# Mutating a minibinder against an acyl-CoA dehydrogenase domain

The target is an acyl-CoA dehydrogenase/oxidase N-terminal domain-containing protein from Pseudomonadota.

Target sequence: MIRDPELINQLVDTISRFVRERLIPNEARLAEEDAVPPEILAEMKEMGLFGLSIPEEYGGLGLTMEEEALVAMEIGKTSPAFRSVFGTNNGIGAQGILIDGTEEQKAKYVPRLATGEILSSFCLTEPDSGSDAASLRTTAVRDGDHYILNGTKRYITNGPEADLFTVMARTDPENKGAGVFLRLLLRAIRPAWCAARRITRWVRKERIPATLF

Starting binder: NVWERAFRDRRSRQSIRWFLQQMYFRLRRDPREFKDDEDVRTDMRRLVEVAAEVFGGDGEDADLVARLLELLA

Folding the sequences together gives this model.
């Protein structure tokens, strides 16, 4: 459904020019630096790209699926690495909280994800199991009002720049026949987190049910 | 339609995956998404079927396609 044709046409035109004039010319720089240039990142935030599908009540654009598809067509003309940085916020970063988060978690994180004030990352892949969530070896053991994570995740989208992590982990290591998987929201000191192959006590507890398993 | 044109550009595999992930999240948030517009719902099913041909039959992409077809059924 197209709710506001004038708004979406203006947005699509703006994005089309941005792709042609800003993103495509910077694809080589993106590839060499393995990061979106800071000035391009700031422009993406100003355009509302970090909140495309996030509801307006949280400061997003609240686009419908049809409206978002028109945007996706324009973004698809350039490197997917540009889309990945704001797409992770629109995707698992915000949607995981919107689907399964507490009202406190939604109010705390979703508006900041929508503006790009915080960047999210998704931590599923492990050296030994690839992307098979049922074979997860990372554990989360409750310690008071926190969880202690133990395990290794590799090649985390936006890892060096991320402020918030959705981490898939097993909460019941004694259940050998069926795992209990927890989606945890983390905020960590970025340099230490991005360099770590082993996750330990510096992780804050967040209550997100494991619903993707 | 405009959706099928976007999906025929196979160089955009990551954008197709992103779009399907967004469709999945929307349907998880509101299972009635597209319910009142059968033409749109039919178009979404067709797009998922086209994406299945691009991705092949294995892996996480195949799981996403299967879940979407169930939600759109």
């Amino acid at each position: 459904m197209i709710r506001d044709p004038e708004l979406i046409n203006q947005l699509v035109d703006t994005i089309s020019r941005f792709v042609r004039e800003r993103l495509i010319p910077n694809e080589a720089r993106l590839a060499e630096e393995d990061a979106v240039p800071p000035e391009i990142l700031a422009e993406m935030k100003e355009m509302g790209l970090f909140g495309l599908s996030i509801p307006e009540e949280y400061g997003g654009l609240g686009l419908t699926m049809e409206e978002e598809a028109l945007v996706a067509m324009e973004i698809g003309k350039t490197s997917p690495a540009f889309r990945s940085v704001f797409g992770t916020n629109n995707g698992i970063g915000a949607q995981g909280i919107l689907i399964d988060g507490t009202e406190e978690q939604k109010a705390k994180y979703v508006p900041r994800l929508a503006t790009g004030e915080i960047l999210s990352s998704f931590c599923l892949t492990e050296p030994d199991s690839g992307s098979d969530a049922a074979s997860l070896r990372t554990t989360a053991v409750r310690d008071g009002d926190h969880y202690i994570l133990n395990g290794t995740k590799r090649y985390i989208t936006n890892g060096p720049e991320a402020d918030l992590f959705t981490v898939m982990a097993r909460t019941d290591p004694e259940n050998k026949g069926a795992g209990v998987f927890l989606r945890l929201l983390l905020r960590a000191i970025r340099p230490a987190w991005c360099a770590a192959r082993r996750i330990t006590r510096w992780v804050r507890k967040e209550r997100i049910p494991a619903t993707l398993f | 339609n405009v959706w099928e044109r976007a999906f025929r550009d196979r160089r955009s595999r990551q954008s197709i995956r992103w779009f399907l992930q967004q469709m999945y999240f929307r349907l998880r948030r509101d299972p009635r998404e597209f319910k009142d517009d059968e033409d749109v719902r039919t178009d979404m099913r067709r797009l998922v079927e086209v994406a299945a041909e691009v991705f092949g039959g294995d892996g996480e992409d195949a799981d996403l396609v299967a879940r979407l077809l169930e939600l759109l059924a």

Every structure here is computed, and every binding outcome is a prediction from a modeled interface, not a measurement.

## Design 1: R5T

The starting binder is our first template. Its Arg5, in helix 1, only grazes the target's Met73. The predicted verdict on R5T is a roughly equivalent binder. Thr5 makes no stable target contact, while binder Trp3 trades target Met65 for Met73. The arginine probably contributes little, and the template stays.

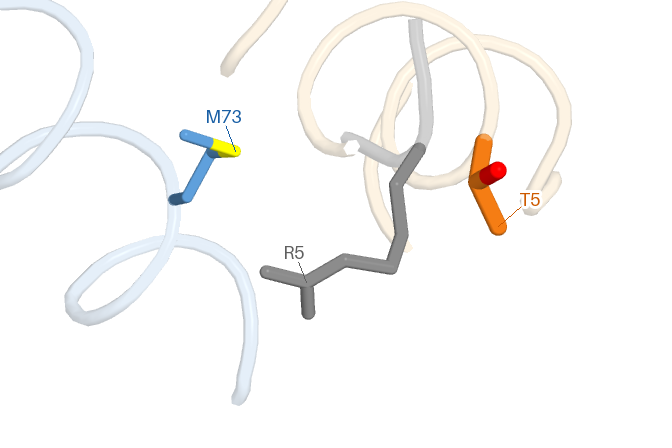
R5T beside target Met73, with the old side chain gray, the new one orange and target residues blue. Only one of the repeated predictions is pictured each time, with dashes for its possible hydrogen bonds; the text goes by what most predictions agree on, which may be fewer bonds.

## Design 2: R26S

Binder Arg26, in helix 2, forms a salt bridge with target Glu68, hydrogen-bonds to the Leu63 backbone and lies against Thr64 and Met65. Placing R26S in the template shifts predicted binding unfavorably. No reliable pose emerges. Serine is short and neutral, so it likely cannot replace arginine's reach or charge.

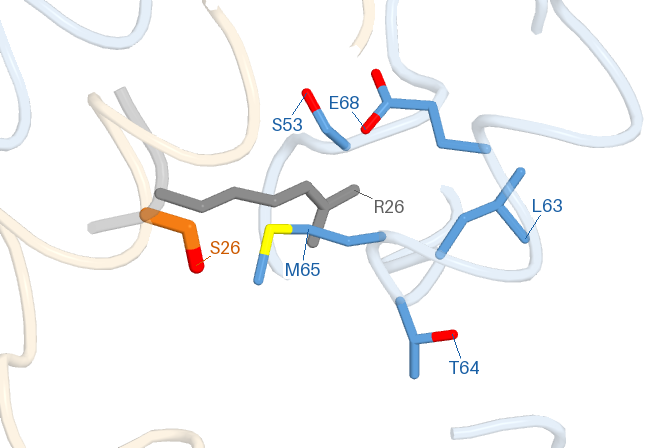
R26S with target Ser53, Leu63, Thr64, Met65 and Glu68.

## Design 3: E60Q

Glu60, in the binder's helix 4, rests against target Ser131. Following E60Q, predicted binding is essentially unaltered. Gln60 just brushes that serine, suggesting that neither close contact nor negative charge matters much here. Glu60 stays.

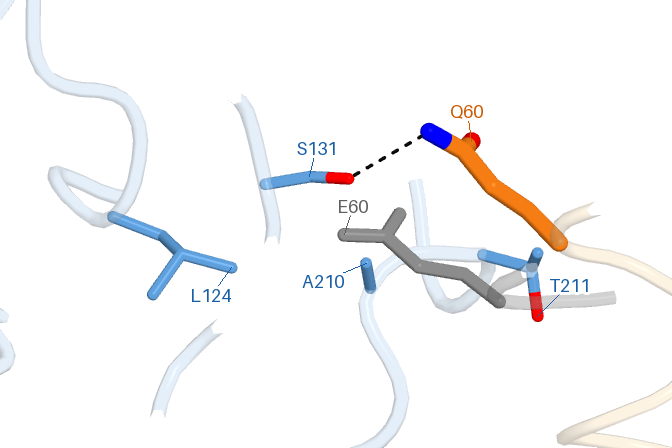
E60Q with target Leu124, Ser131, Ala210 and Thr211.

## Design 4: R26N

This mutation puts asparagine in place of binder Arg26, the partner of target Glu68 and the Leu63 backbone. The model's verdict is a severely impaired binder, with no dependable pose. Asparagine can hydrogen-bond, but like serine it is short and uncharged, which probably explains the loss.

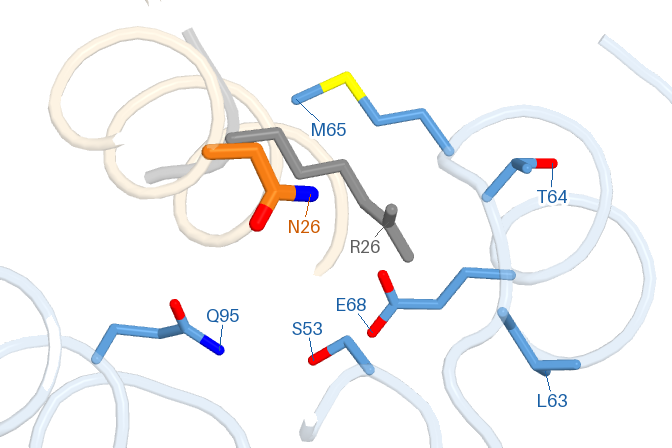
R26N with target Ser53, Leu63, Thr64, Met65, Glu68 and Gln95.

## Design 5: V2P and Q14F

Binder Val2, in helix 1, touches target Leu70, and binder Gln14, in helix 2, touches target Pro80. Together, V2P and Q14F shift predicted binding favorably, giving a new template.

Pro2 has no consistent target contact, while Phe14 settles against target Ala72 and Met73. Binder Trp3 switches from target Met65 to Met73, and binder Trp18 leaves target Leu52 and Phe86. An aromatic ring plausibly suits this nonpolar surface, and proline is often tolerated at the start of a helix, but neither mutation can be credited alone.

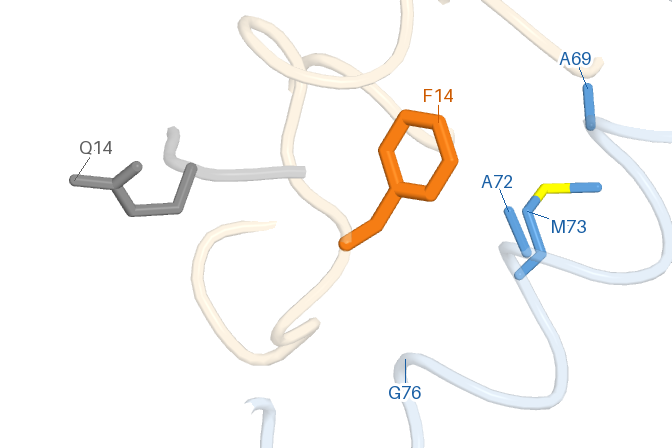
Q14F with target Ala69, Ala72, Met73 and Gly76, the old binder laid onto the new pose.

## Design 6: F19L

Phe19, in the binder's helix 2, contacts target Met65 and Ala69. Following F19L, predicted binding is enhanced, and this becomes the template.

Leu19 keeps those partners and adds target Glu68 and Ala72. Binder Arg11 gains a salt bridge to target Glu27 and a hydrogen bond to the Lys77 backbone, while binder Ser15 bonds to the target's Ala72 backbone. The smaller side chain may let the helix seat more snugly.

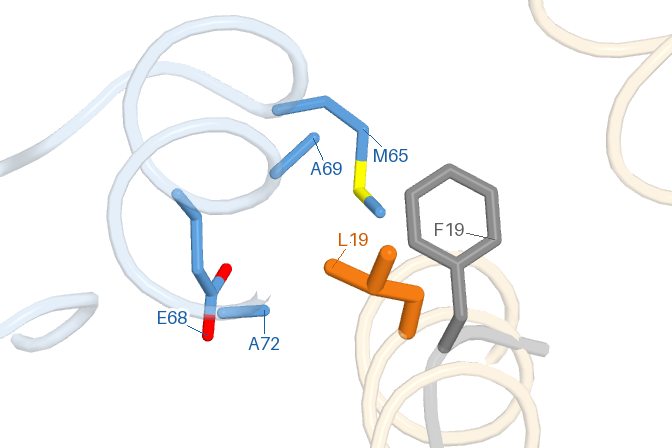
F19L with target Met65, Glu68, Ala69 and Ala72.

## Design 7: L19R and Q22D

Binder Leu19 lies against target Met65, Glu68, Ala69 and Ala72. A turn along the helix, binder Gln22 touches target Glu68 and hydrogen-bonds to Ser53 and the Asn90 backbone. With L19R and Q22D, the predicted verdict is a much poorer binder.

The model finds no convincing pose. Arginine may be too long and charged for leucine's largely nonpolar site, and aspartate could repel target Glu68. This design cannot separate the two effects, and both mutations are dropped.

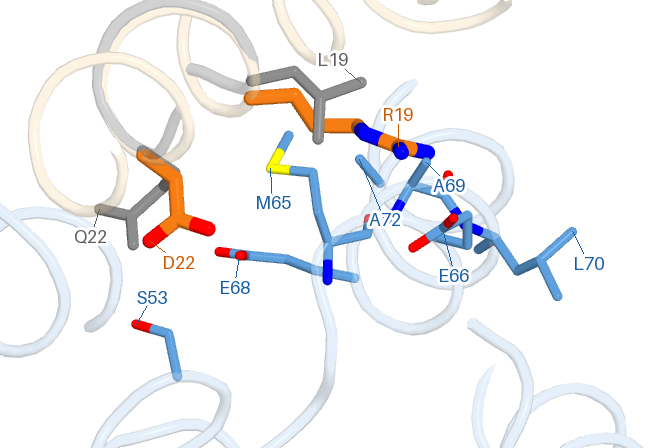
L19R and Q22D laid onto the earlier design's pose, with target Ser53, Met65, Glu66, Glu68, Ala69, Leu70 and Ala72.

## Design 8: R26N

In the current template, binder Arg26 still links target Glu68 and the Leu63 backbone while touching Thr64 and Met65. Placed here, R26N shifts predicted binding sharply downward, again leaving no reliable pose. The mutations adopted since design 4 apparently cannot make up for the arginine.

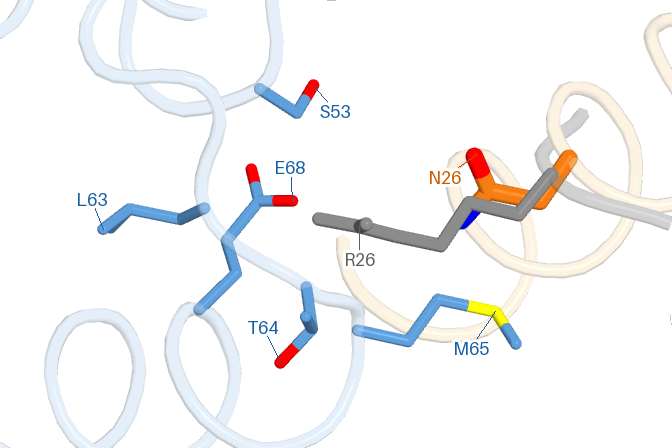
R26N with target Ser53, Leu63, Thr64, Met65 and Glu68.

## Design 9: F14K

Binder Phe14 now rests on target Pro80. Following F14K, predicted binding is reduced, so phenylalanine stays.

Lys14 still touches Pro80 and adds a backbone hydrogen bond with target Arg83. Alongside small gains elsewhere, binder Ser15 loses its hold on target Ala72, and binder Trp18 its hydrogen bond to target Glu68. A flexible, positive side chain near Arg83 may support this stretch less well than a ring.

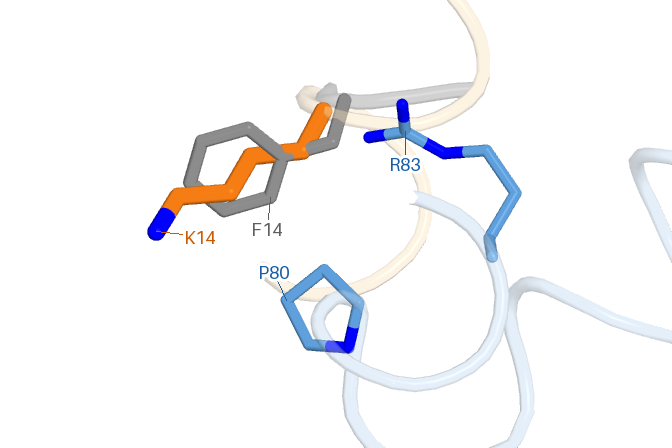
F14K with target Pro80 and Arg83.

## Design 10: A6V

Ala6, in the binder's helix 1, has no lasting target contact in this template. The computed verdict on A6V is an improved binder, and it becomes the template.

Val6 reaches target Met73, while binder Pro2 and Trp3 pick up target Glu66 and Met65, respectively. Binder Arg11 loses its links to target Glu27 and Lys77, and binder Ser15 its packing against target Ala72. The added nonpolar contact seems to outweigh those losses.

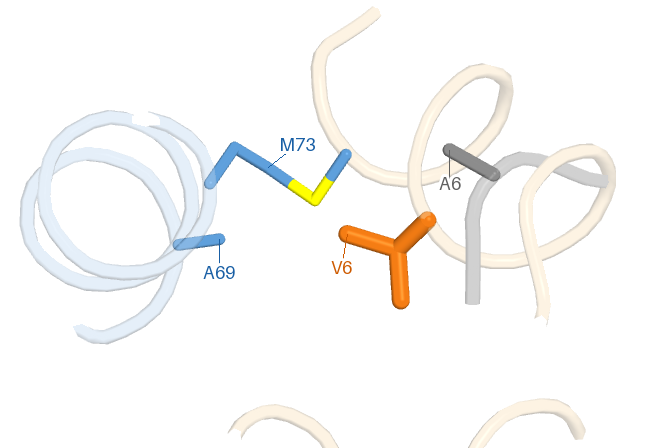
A6V with target Ala69 and Met73, the old binder laid onto the new pose.

## Design 11: M44Y

Met44, in the binder's helix 3, leans on target Met65. In the template, M44Y moves predicted binding the unfavorable way and is not kept. Tyr44 retains that contact and hydrogen-bonds to target Glu66, but binder Leu19 loses Met65. The rigid ring may crowd a spot that flexible methionine shares more easily.

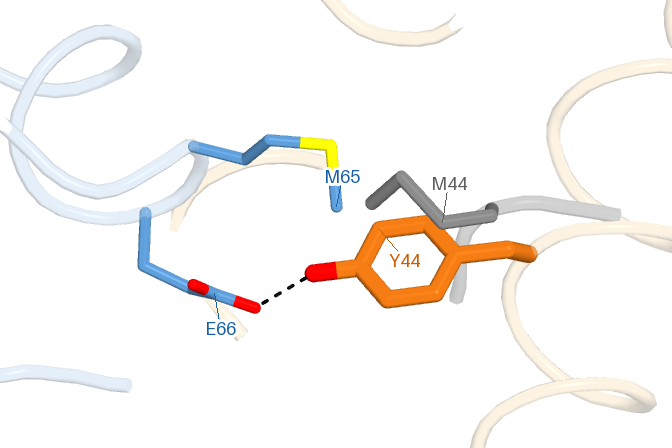
M44Y with target Met65 and Glu66.

## Design 12: S15V

Ser15, in the binder's helix 2, hydrogen-bonds to the backbone of target Ala72. Following S15V, predicted binding is strengthened, and the mutation joins the template.

Val15 gives up the bond and nestles against target Ala72 and Met73. Binder Phe14 gains target Ile75, though binder Leu19 loses Ala72. Covering this greasy patch is probably worth more than serine's hydrogen bond.

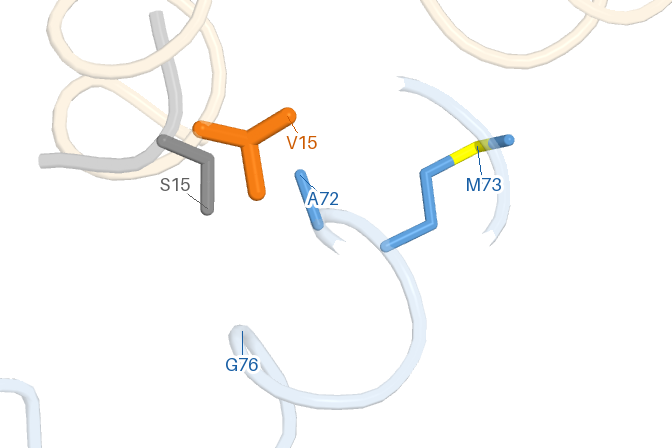
S15V with target Ala72, Met73 and Gly76.

## Design 13: M44Y

With Val15 in place, binder Met44 still contacts target Met65. The predicted verdict on M44Y here is an impaired binder, so methionine stays.

Tyr44 touches Met65, but this time binder Phe34 loses it. New contacts from binder Trp3 to target Glu66 and binder Glu60 to target Ser131 appear not to compensate. In both templates, tyrosine seems to displace a neighbor from Met65.

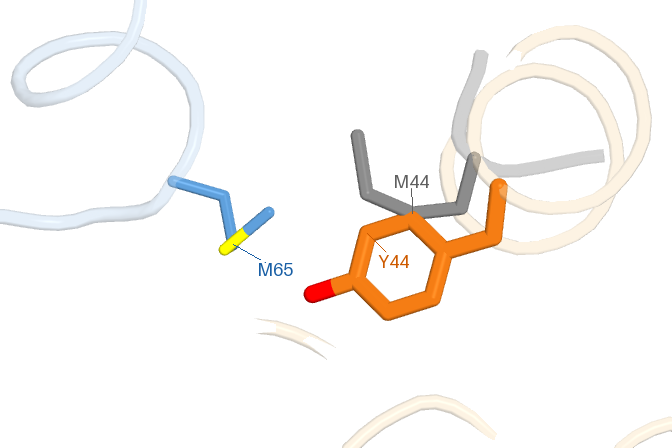
M44Y with target Met65.

## Design 14: Q22D

Binder Gln22 hydrogen-bonds to target Ser53 and lies against Glu68. On its own, Q22D leaves predicted binding about where it was, and the template is unchanged.

Asp22 keeps the Ser53 bond and touches target Met65 and Glu68, despite sharing the latter's negative charge. That tolerance points to L19R as the likelier culprit in design 7, although the template has since changed.

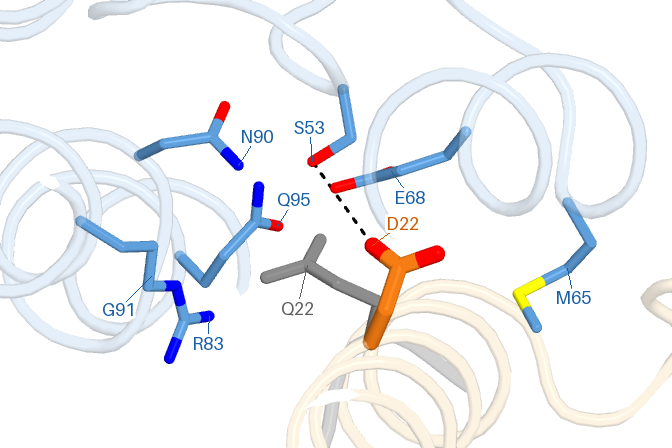
Q22D with target Ser53, Met65, Glu68, Arg83, Asn90, Gly91 and Gln95.

## Design 15: M23L

Met23, in the binder's helix 2, also sits against target Met65. Following M23L, predicted binding is much the same. Leu23 makes only glancing contact, so close packing from this position may be dispensable. Met23 is retained.

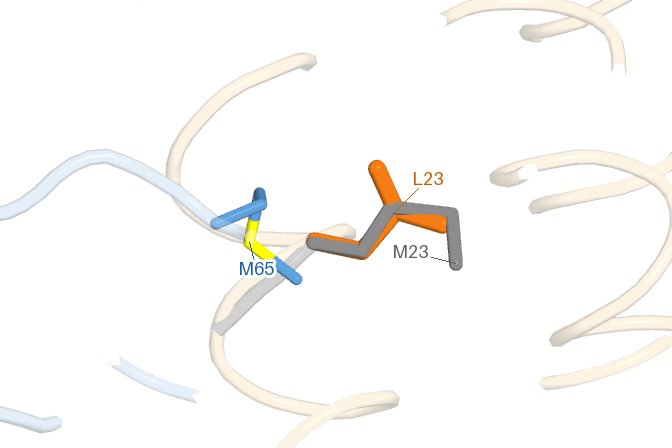
M23L with target Met65.

## What this target wants

The best binder is design 12, carrying V2P, A6V, Q14F, S15V and F19L. It is predicted to bind far better than the starting sequence, with a confidently modeled interface.

Final binder: NPWERVFRDRRSRFVIRWLLQQMYFRLRRDPREFKDDEDVRTDMRRLVEVAAEVFGGDGEDADLVARLLELLA

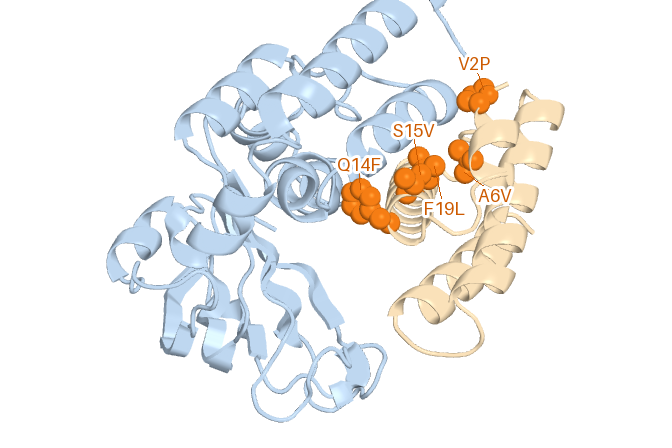
The final complex, with the target pale blue, the binder pale orange and side chains that differ from the start as orange spheres.

The predictions favor a long, positive side chain at binder position 26, where arginine engages target Glu68 and the Leu63 backbone. They also favor nonpolar residues along the target helix from Met65 to Gly76: valine at binder positions 6 and 15, leucine at 19, and phenylalanine at 14, which extends to target Pro80 and Arg83.

Binder Trp3, Trp18 and Phe25 supply further aromatic contacts, and binder Arg28 and Arg29 lie against target Ile99, though none of these was mutated. Binder positions 5, 22, 23 and 60 each tolerate the substitution tried alone there.

The predictions argue against short, neutral residues at binder position 26, lysine at 14, tyrosine in place of the flexible methionine at 44 and, less certainly, arginine at 19. Here a new hydrogen bond does not guarantee better predicted binding, especially when it comes at the expense of nonpolar packing.